# Side-chain replacements in a minibinder against a bacterial toxin 23 domain

The target, a bacterial toxin 23 domain-containing protein: MQFLFNRKGQHIANLINQQLHAPNGQGIGYFLENEGIFIDSNGYYLGEVVYENRLLFNTTSALKNSNFGGRAMHGSIGSYGNPGTYGNIGVSPHYQDIKMPWMKAKV

The starting design, a helical minibinder of 94 residues: SAAERIRRIERELRAIEAEEPEESAELAAIVESLRERNPGASPLSIGLQALLRRTKRLIKEEQARGEVDPELLDRLDLRANQAVAAFLERERAQ

Here is the predicted structure of the unmutated complex.
Amino acid sequence: MQFLFNRKGQHIANLINQQLHAPNGQGIGYFLENEGIFIDSNGYYLGEVVYENRLLFNTTSALKNSNFGGRAMHGSIGSYGNPGTYGNIGVSPHYQDIKMPWMKAKV
Amino acid sequence: SAAERIRRIERELRAIEAEEPEESAELAAIVESLRERNPGASPLSIGLQALLRRTKRLIKEEQARGEVDPELLDRLDLRANQAVAAFLERERAQ
């Protein structure tokens, strides 16, 4: 199990058995080990991990417009303990934060 | 050494840019997965994408070691992705 963070160091996802979950345990995607990317449940490029634990969208990825097939997310895994936060990381602009559904304002 | 590992990454990048992917046992699983997911893709396309995967893995290992300037690593990642993206764009236009 691995905690994943955005550029600002906020906890945004957990990776367990190649499945990506929101902090509350809801399934949000998969890791494709051989392609080295994460996809959402609809099979579209979501991002990749850089600098050990930052899950970021790479705007230059050759795979960002590809579809790898939708997959059903089976079962919530429940919430894990709060891992805290990390510091802000300075990376090149071709890495951007992923827009996660639970981080959007309700309006 | 860090210098030797960076020279390997740069050698692989030059192979990608020249569209001359090398073959190795390390790439075999990546090639199999890419072929399965992309049954219409050319052997050259599969080879370049597989080499990109290994090159990006090496870059991510250097990110974890913390011995190499992150700006250099980010430039290498950008260069690798751009080369393969440009190839795939040209292939789709045909």
């Amino acid at each position: 199990m691995q905690f994943l963070f955005n550029r600002k160091g906020q906890h945004i996802a957990n990776l367990i058995n190649q499945q990506l979950h929101a902090p509350n345990g809801q399934g949000i995607g998969y890791f494709l080990e051989n392609e080295g990317i994460f996809i959402d449940s609809n099979g579209y490029y979501l991002g990749e991990v850089v600098y050990e634990n930052r899950l970021l969208f790479n705007t230059t990825s050759a795979l960002k417009n590809s579809n790898f097939g939708g997959r059903a997310m089976h079962g919530s895994i429940g919430s894990y303990g709060n891992p805290g936060t990390y510091g802000n990381i300075g990376v090149s602009p071709h890495y951007q934060d992923i827009k996660m559904p639970w981080m959007k304002a309700k309006v | 050494s860090a210098a030797e590992r960076i020279r390997r990454i740069e050698r692989e990048l030059r192979a990608i840019e020249a569209e001359e992917p090398e073959e190795s046992a390390e790439l075999a699983a990546i090639v199999e997965s890419l072929r399965e997911r992309n049954p219409g893709a050319s052997p050259l396309s599969i080879g370049l994408q597989a080499l990109l995967r290994r090159t990006k893995r090496l870059i991510k290992e250097e990110q974890a070691r913390g011995e190499v300037d992150p700006e250099l690593l980010d430039r290498l990642d950008l260069r690798a992705n751009q080369a393969v993206a440009a190839f795939l764009e040209r292939e789709r236009a045909q």

The site was made up of short strands and their neighboring loops. In the starting model, binder helix 2 lay against the target's Asn34 and Glu35. Helix 3 ran from that same loop to the stretch between Glu48 and Glu52, and helix 4 reached from the target's Tyr51 past Ser92, His94 and Tyr95 to Asn58 and Thr60 through Ala62.

All structures were computed, and every change in binding reflects a prediction model's assessment of the interface rather than a measurement. Each design was built on, and compared with, the best so far, called the current lead.

## Q63W + N81Y

Q63W + N81Y was predicted to be strongly detrimental to binding. The binder's Gln63, on helix 3, had rested against the target's Val50 and Tyr51 and hydrogen-bonded to the Tyr51 backbone. Its Asn81, on helix 4, had lain against the target's Thr60 and Ser61. Large aromatic rings may not fit where these amides did, but the variant could not be placed reliably, and neither replacement can be singled out.

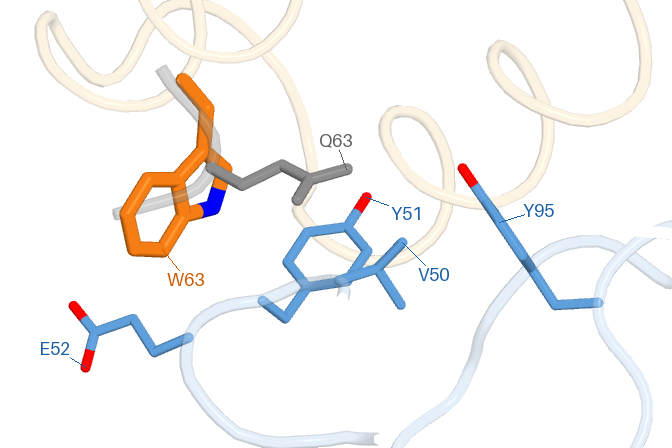
Q63W overlaid on the earlier pose near target Val50, Tyr51, Glu52 and Tyr95, with the old side chain gray, the new one orange and target residues blue. Only one of the repeated predictions is pictured each time, with dashes for its possible hydrogen bonds; the text follows the consensus of the predictions, so the two can differ.

## A64V + P70R

With A64V + P70R, the binder was predicted to hold the target more tightly. Val64 on helix 3 touched the target's Glu52, as alanine had. On helix 4, Arg70 kept proline's backbone hydrogen bond and packing with the target's Tyr51, and also reached Ile89. Arginine's long aliphatic stem plausibly covered more of this hydrophobic patch, although valine may have contributed too. Both replacements were carried forward in the new lead.

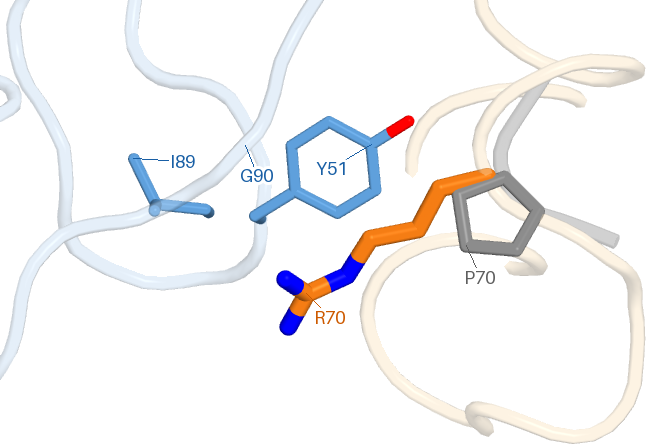
P70R beside target Tyr51, Ile89 and Gly90.

## Q63R + L78R

The Q63R + L78R variant's predicted grip was far looser than the current lead's. Gln63 had bonded to the target's Tyr51 backbone, while Leu78 on helix 4 had nestled against the target's Thr60 and His94. Two long cations might have disturbed either fit, but no dependable complex emerged to show how.

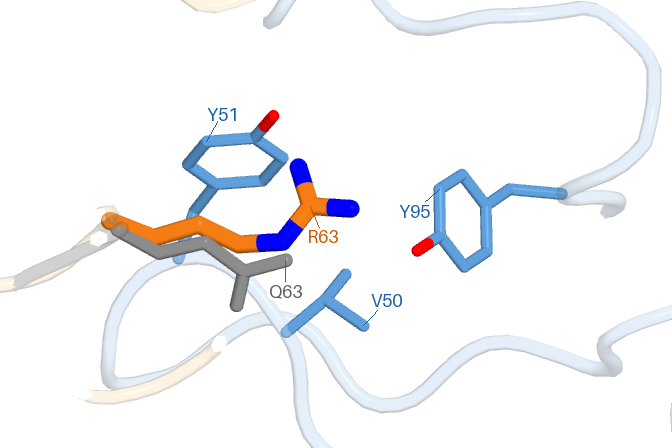
Q63R overlaid on the earlier pose near target Val50, Tyr51 and Tyr95.

## S33A + N38H + L76Y

The computed effect of S33A + N38H + L76Y on binding was about neutral. On helix 2, Ala33 still touched the target's Asn34 but lacked the hydrogen bond to Glu35 that serine made in the current lead. His38, in the following loop, grazed the target's Phe68, whereas asparagine had made no lasting contact. Position 76 on helix 4 stayed clear of the target with either side chain. Small gains and losses may have cancelled, and the lead was unchanged.

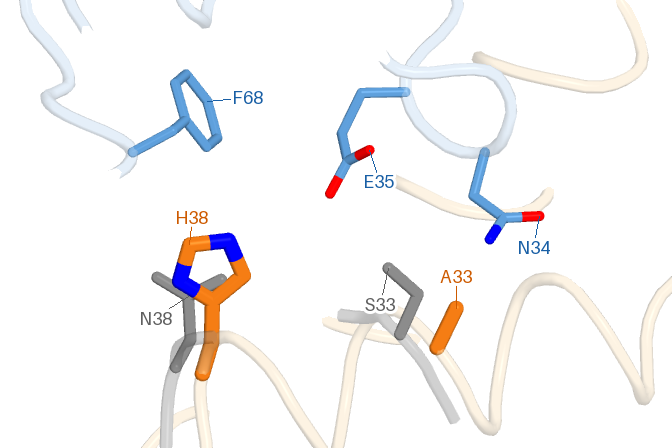
S33A and N38H with target Asn34, Glu35 and Phe68.

## S33E + K60R + D77Y

Once S33E + K60R + D77Y was introduced, the modelled interaction weakened sharply, and the binder's position became uncertain. Lys60 on helix 3 had formed a salt bridge with the target's Glu48 and a hydrogen bond to the Val49 backbone. Asp77 on helix 4 had hydrogen-bonded to the target's Asn58, His94 and Tyr95, an arrangement tyrosine would struggle to reproduce. The binder's new Glu33 also risked repulsion from the target's Glu35. Any of these could have been responsible.

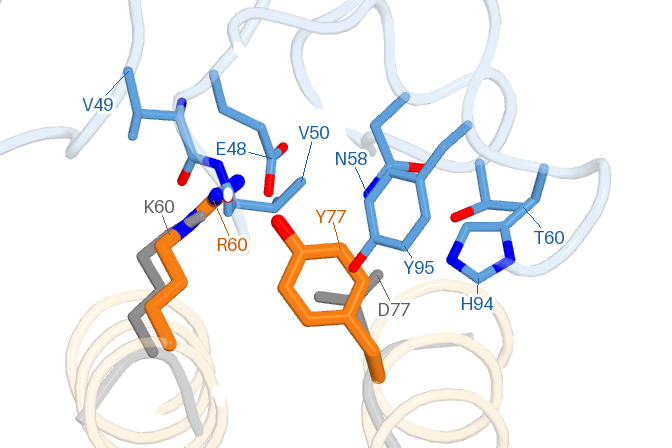
D77Y and K60R overlaid on the earlier pose near target Glu48, Val49, Asn58, His94 and Tyr95.

## K56R + Q63E

For predicted binding, K56R + Q63E was severely detrimental. Arginine could in principle have preserved the salt bridge from Lys56, on helix 3, to the target's Glu48. Glutamate resembles Gln63 in shape but cannot donate a hydrogen bond to a backbone carbonyl, and it brings negative charge to an acidic stretch of the target. That makes Q63E the likelier cause, though no trustworthy pose was available to support this.

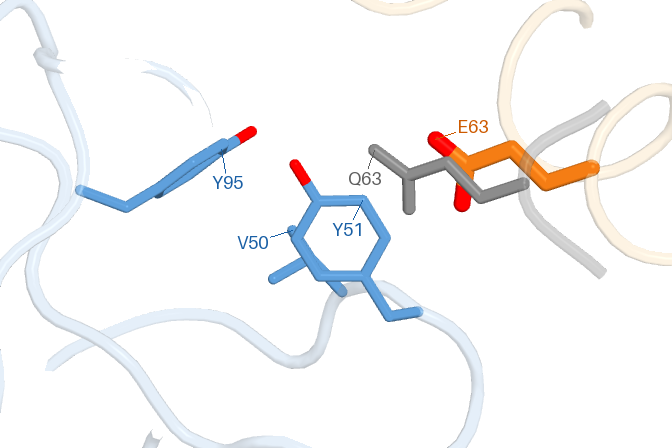
Q63E beside target Val50, Tyr51 and Tyr95.

## I30L + N38H + Q49L

The design carrying I30L + N38H + Q49L was predicted to bind more tightly. On helix 2, Leu30 settled against the target's Asn34, which isoleucine had only brushed. His38 now hydrogen-bonded to the target's Glu35 and lay against Phe68, a pairing that suits a ring both polar and aromatic. Leu49 on helix 3, like glutamine before it, only skimmed the target's Leu63.

Nearby, the binder's Leu34 gained contact with the target's Asn34 and Glu35, and its Arg53 formed a salt bridge with the target's Glu33. Since N38H had also appeared in a neutral design, the gain may have depended on the combination seating this end of the binder more closely. This design became the current lead.

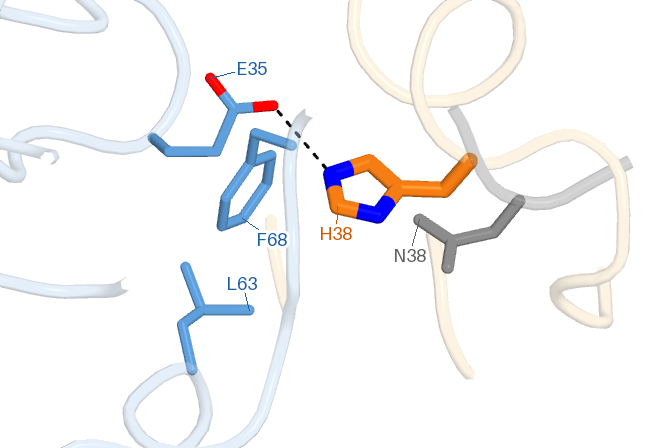
N38H with target Glu35, Leu63 and Phe68.

## L52E + Q63R + D74N

The L52E + Q63R + D74N variant's computed grip was much looser, with no well-defined complex. Leu52 on helix 3 had been in only slight contact with the target's Ala62. Asp74 on helix 4 had hydrogen-bonded to the target's Tyr51 and the Ser92 backbone, and asparagine may be a weaker acceptor there. With Gln63 also replaced, however, the loss cannot be assigned to Asp74.

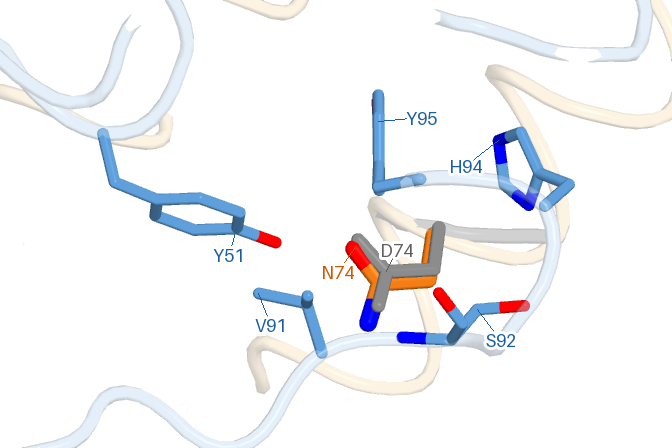
D74N overlaid on the earlier pose near target Tyr51, Ser92, His94 and Tyr95.

## L78F + L88I

The predicted effect of L78F + L88I was strongly negative. Leu78 had lain against the target's His94, but Phe78 met Thr60 instead, and the binder's Asn81 hydrogen bond and Gln82 contact with Thr60 both disappeared. Further along helix 4, Ile88 touched the target's Phe68, where leucine had grazed Ala62. The rigid phenyl ring may have crowded its neighbors away from Thr60, although the two replacements were not separated.

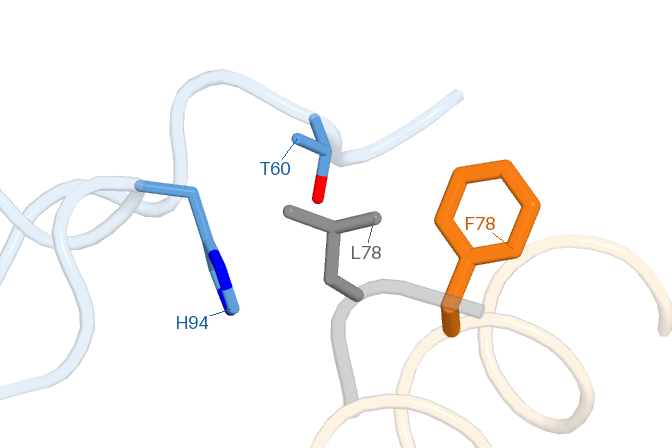
L78F beside target Thr60 and His94.

## R53W + R70M + L88V

With R53W + R70M + L88V in place, the predicted interaction weakened. Trp53 on helix 3 hydrogen-bonded to the backbone of the target's Glu33 and Asn34, but gave up arginine's salt bridge to Glu33 and its contact with Gly36. Met70 kept the contacts with the target's Tyr51 and Ile89 and added Val91, while Val88 fell out of reach. The binder's Ser33 and Asp74 gained hydrogen bonds to the target's Asn34 and Ser92, respectively. Losing a positive charge beside an acidic loop may have outweighed these additions.

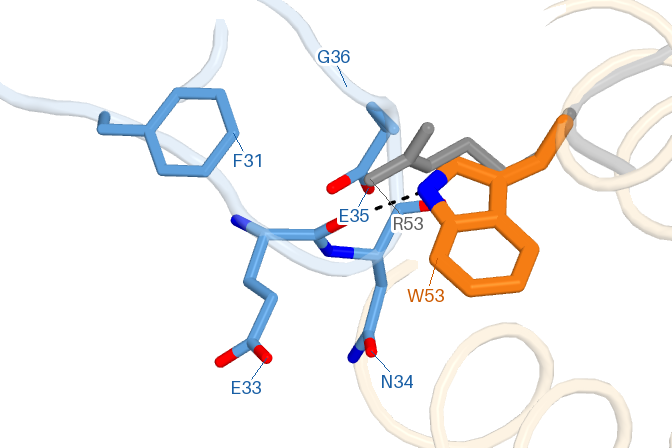
R53W beside target Glu33, Asn34, Glu35 and Gly36.

## L30I + L78K

L30I + L78K was essentially neutral for predicted binding, so the lead stayed. Returning to Ile30 loosened the contact with the target's Asn34, while the binder's Ser33 gained a hydrogen bond to it. Lys78 lay against the target's His94 as leucine had, presumably using its flexible methylene chain. The binder's Arg53 lost its packing with the target's Glu35, and Asn81 its hydrogen bond to Thr60, at no evident net cost. That bond alone is therefore unlikely to explain the L78F + L88I result.

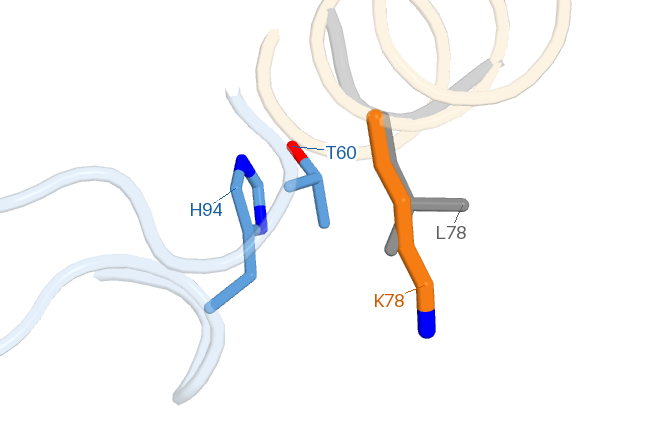
L78K beside target Thr60 and His94.

## K60R + D77N + L78F

The K60R + D77N + L78F design was predicted to bind far more loosely and could not be docked with any certainty. Asp77 had sat close to the target's Glu48, so removing its charge might seem helpful, but asparagine also changes the hydrogen bonding offered to the target's Asn58, His94 and Tyr95. Both other replacements had already appeared in poorly ranked designs, leaving the cause unresolved.

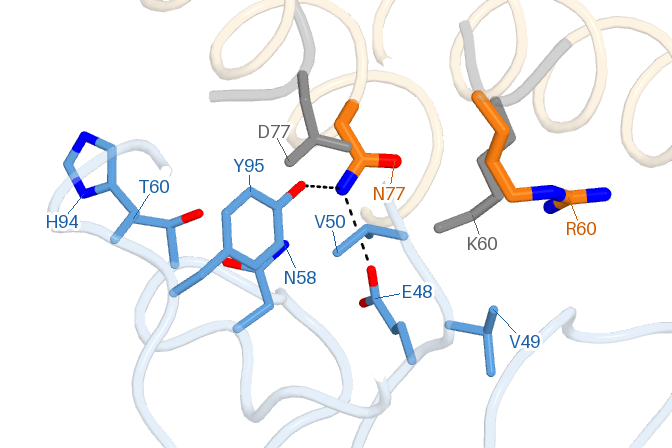
D77N and K60R with target Glu48, Val49, Asn58, Thr60, His94 and Tyr95.

## R37Y + D77N

The R37Y + D77N variant's expected grip was far looser than before, and its placement was unreliable. Arg37 on helix 2 had formed a salt bridge with the target's Glu35 and leaned against Phe68, though it sat near the like-charged Arg71. Each replacement thus removed a possible repulsion while disturbing a polar interaction, and those interactions may have been worth more.

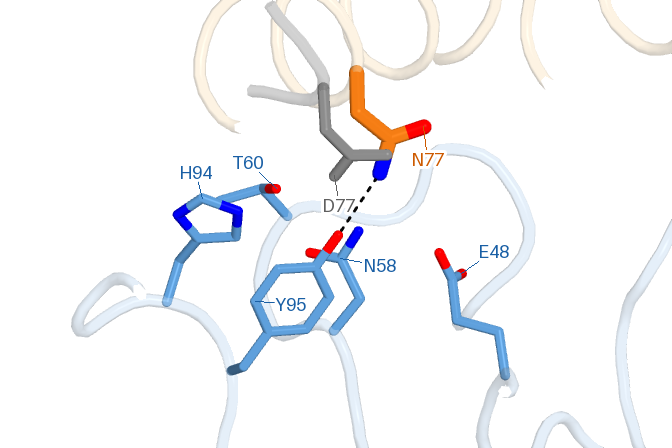
D77N among target Glu48, Asn58, Thr60, His94 and Tyr95.

## R53K + N81L

The modelled effect of R53K + N81L on binding was sharply negative, and no credible pose remained. Lysine keeps the charge of Arg53 but lacks the broad guanidinium group of a side chain that had engaged the target from Glu33 to Gly36. Leucine cannot make Asn81's side-chain hydrogen bond and would present a nonpolar surface to the target's Thr60 and Ser61. Either change could have mattered.

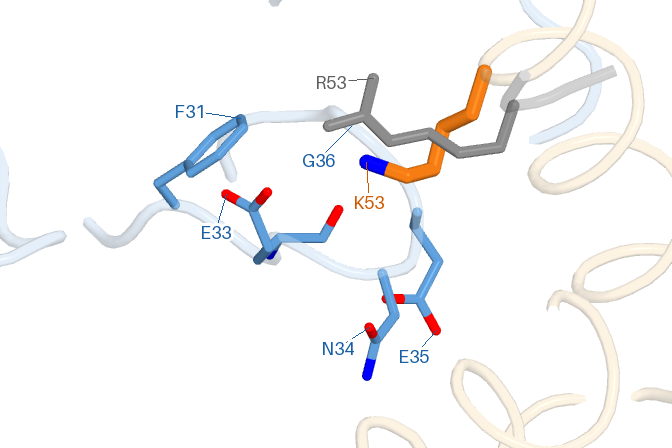
R53K overlaid on the earlier pose near target Glu33, Asn34, Glu35 and Gly36.

## S33N + V64Y

After S33N + V64Y, the predicted interaction persisted much as it was. The binder's Asn33 added a hydrogen bond to the target's Asn34, and Tyr64 touched the target's Glu52 as valine had. Both positions appeared to have room for a larger side chain without gaining much from it, and neither replacement was kept.

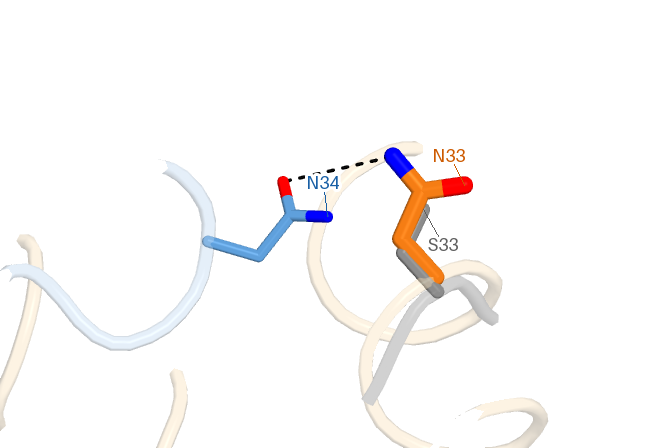
S33N beside target Asn34.

## L30V + Q63K

For binding to the target, L30V + Q63K was predicted to be highly detrimental. The shorter Val30 may have fallen short of the target's Asn34, but a looser contact there had been tolerated with isoleucine. Suspicion falls more on the loss of Gln63's fit against the target's Val50 and Tyr51, though the model gave no firm placement to inspect.

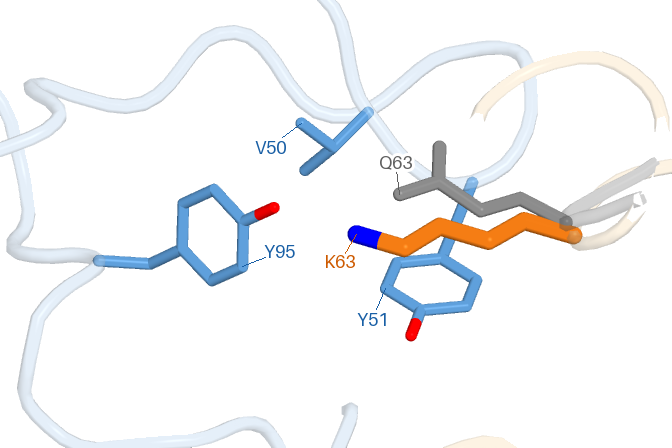
Q63K overlaid on the earlier pose near target Val50, Tyr51 and Tyr95.

## D77F + A85P

With D77F + A85P, the binder was predicted to attach far more loosely, in no clearly defined position. Phenylalanine cannot make Asp77's hydrogen bonds to the target's Asn58, His94 and Tyr95. Proline, replacing an alanine that had rested on the target's Ala62, could also have kinked helix 4.

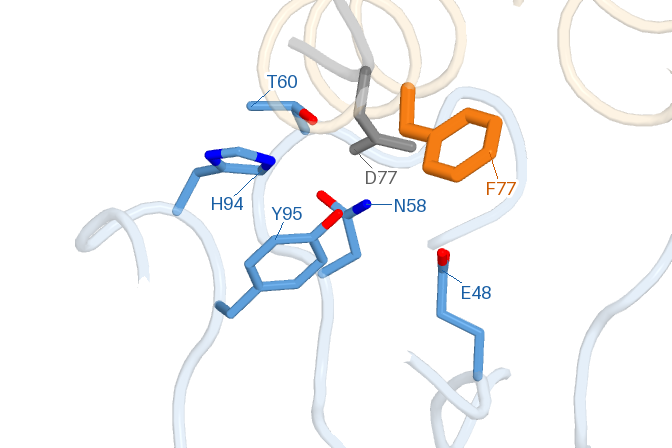
D77F overlaid on the earlier pose near target Glu48, Asn58, His94 and Tyr95.

## What this target wants from a binder

The best design overall carried I30L + N38H + Q49L + A64V + P70R. It was predicted to bind far better than the starting design, with a confidently modelled interface.

Its sequence: SAAERIRRIERELRAIEAEEPEESAELAALVESLRERHPGASPLSIGLLALLRRTKRLIKEEQVRGEVDRELLDRLDLRANQAVAAFLERERAQ

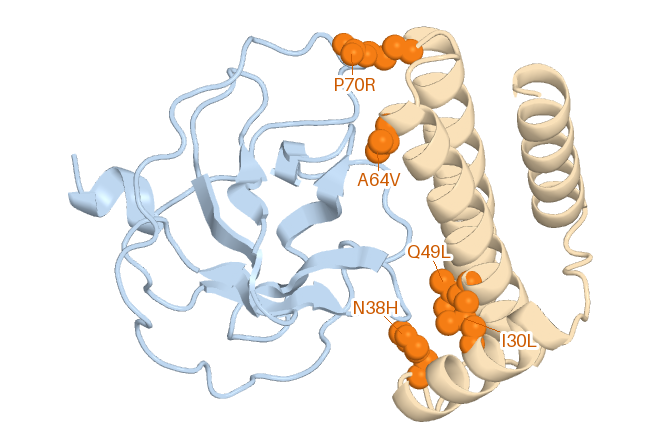
The final complex, with the target pale blue, the binder pale orange and side chains that differ from the start shown as orange spheres.

The predictions favor keeping a polar center on binder helices 3 and 4. Gln63 meets the target's Tyr51 backbone, Lys56 and Lys60 pair with Glu48, Asp74 bonds to Tyr51 and Ser92, Asp77 to Asn58, His94 and Tyr95, and Asn81 to Thr60. Every design that altered one of these fared far worse, even with conservative replacements. All carried other changes too, so the case is strongest for the repeatedly varied Gln63 and Asp77.

At the target's acidic Glu33 to Glu35 loop, the predictions favor arginines at binder positions 37 and 53, with His38 and Leu30 alongside. The gains came in designs that extended contact at the edges of the site, both here and where the binder's Arg70 reached across the target's Tyr51 and Ile89.

Binder positions 33, 64 and 76 appeared to allow some variety, and position 78 accommodated leucine or lysine against the target's His94. The predictions argue against phenylalanine at 78, bulky aromatics in the polar center, proline late in helix 4, and giving up a salt bridge or hydrogen-bond network merely to avoid a nearby like charge.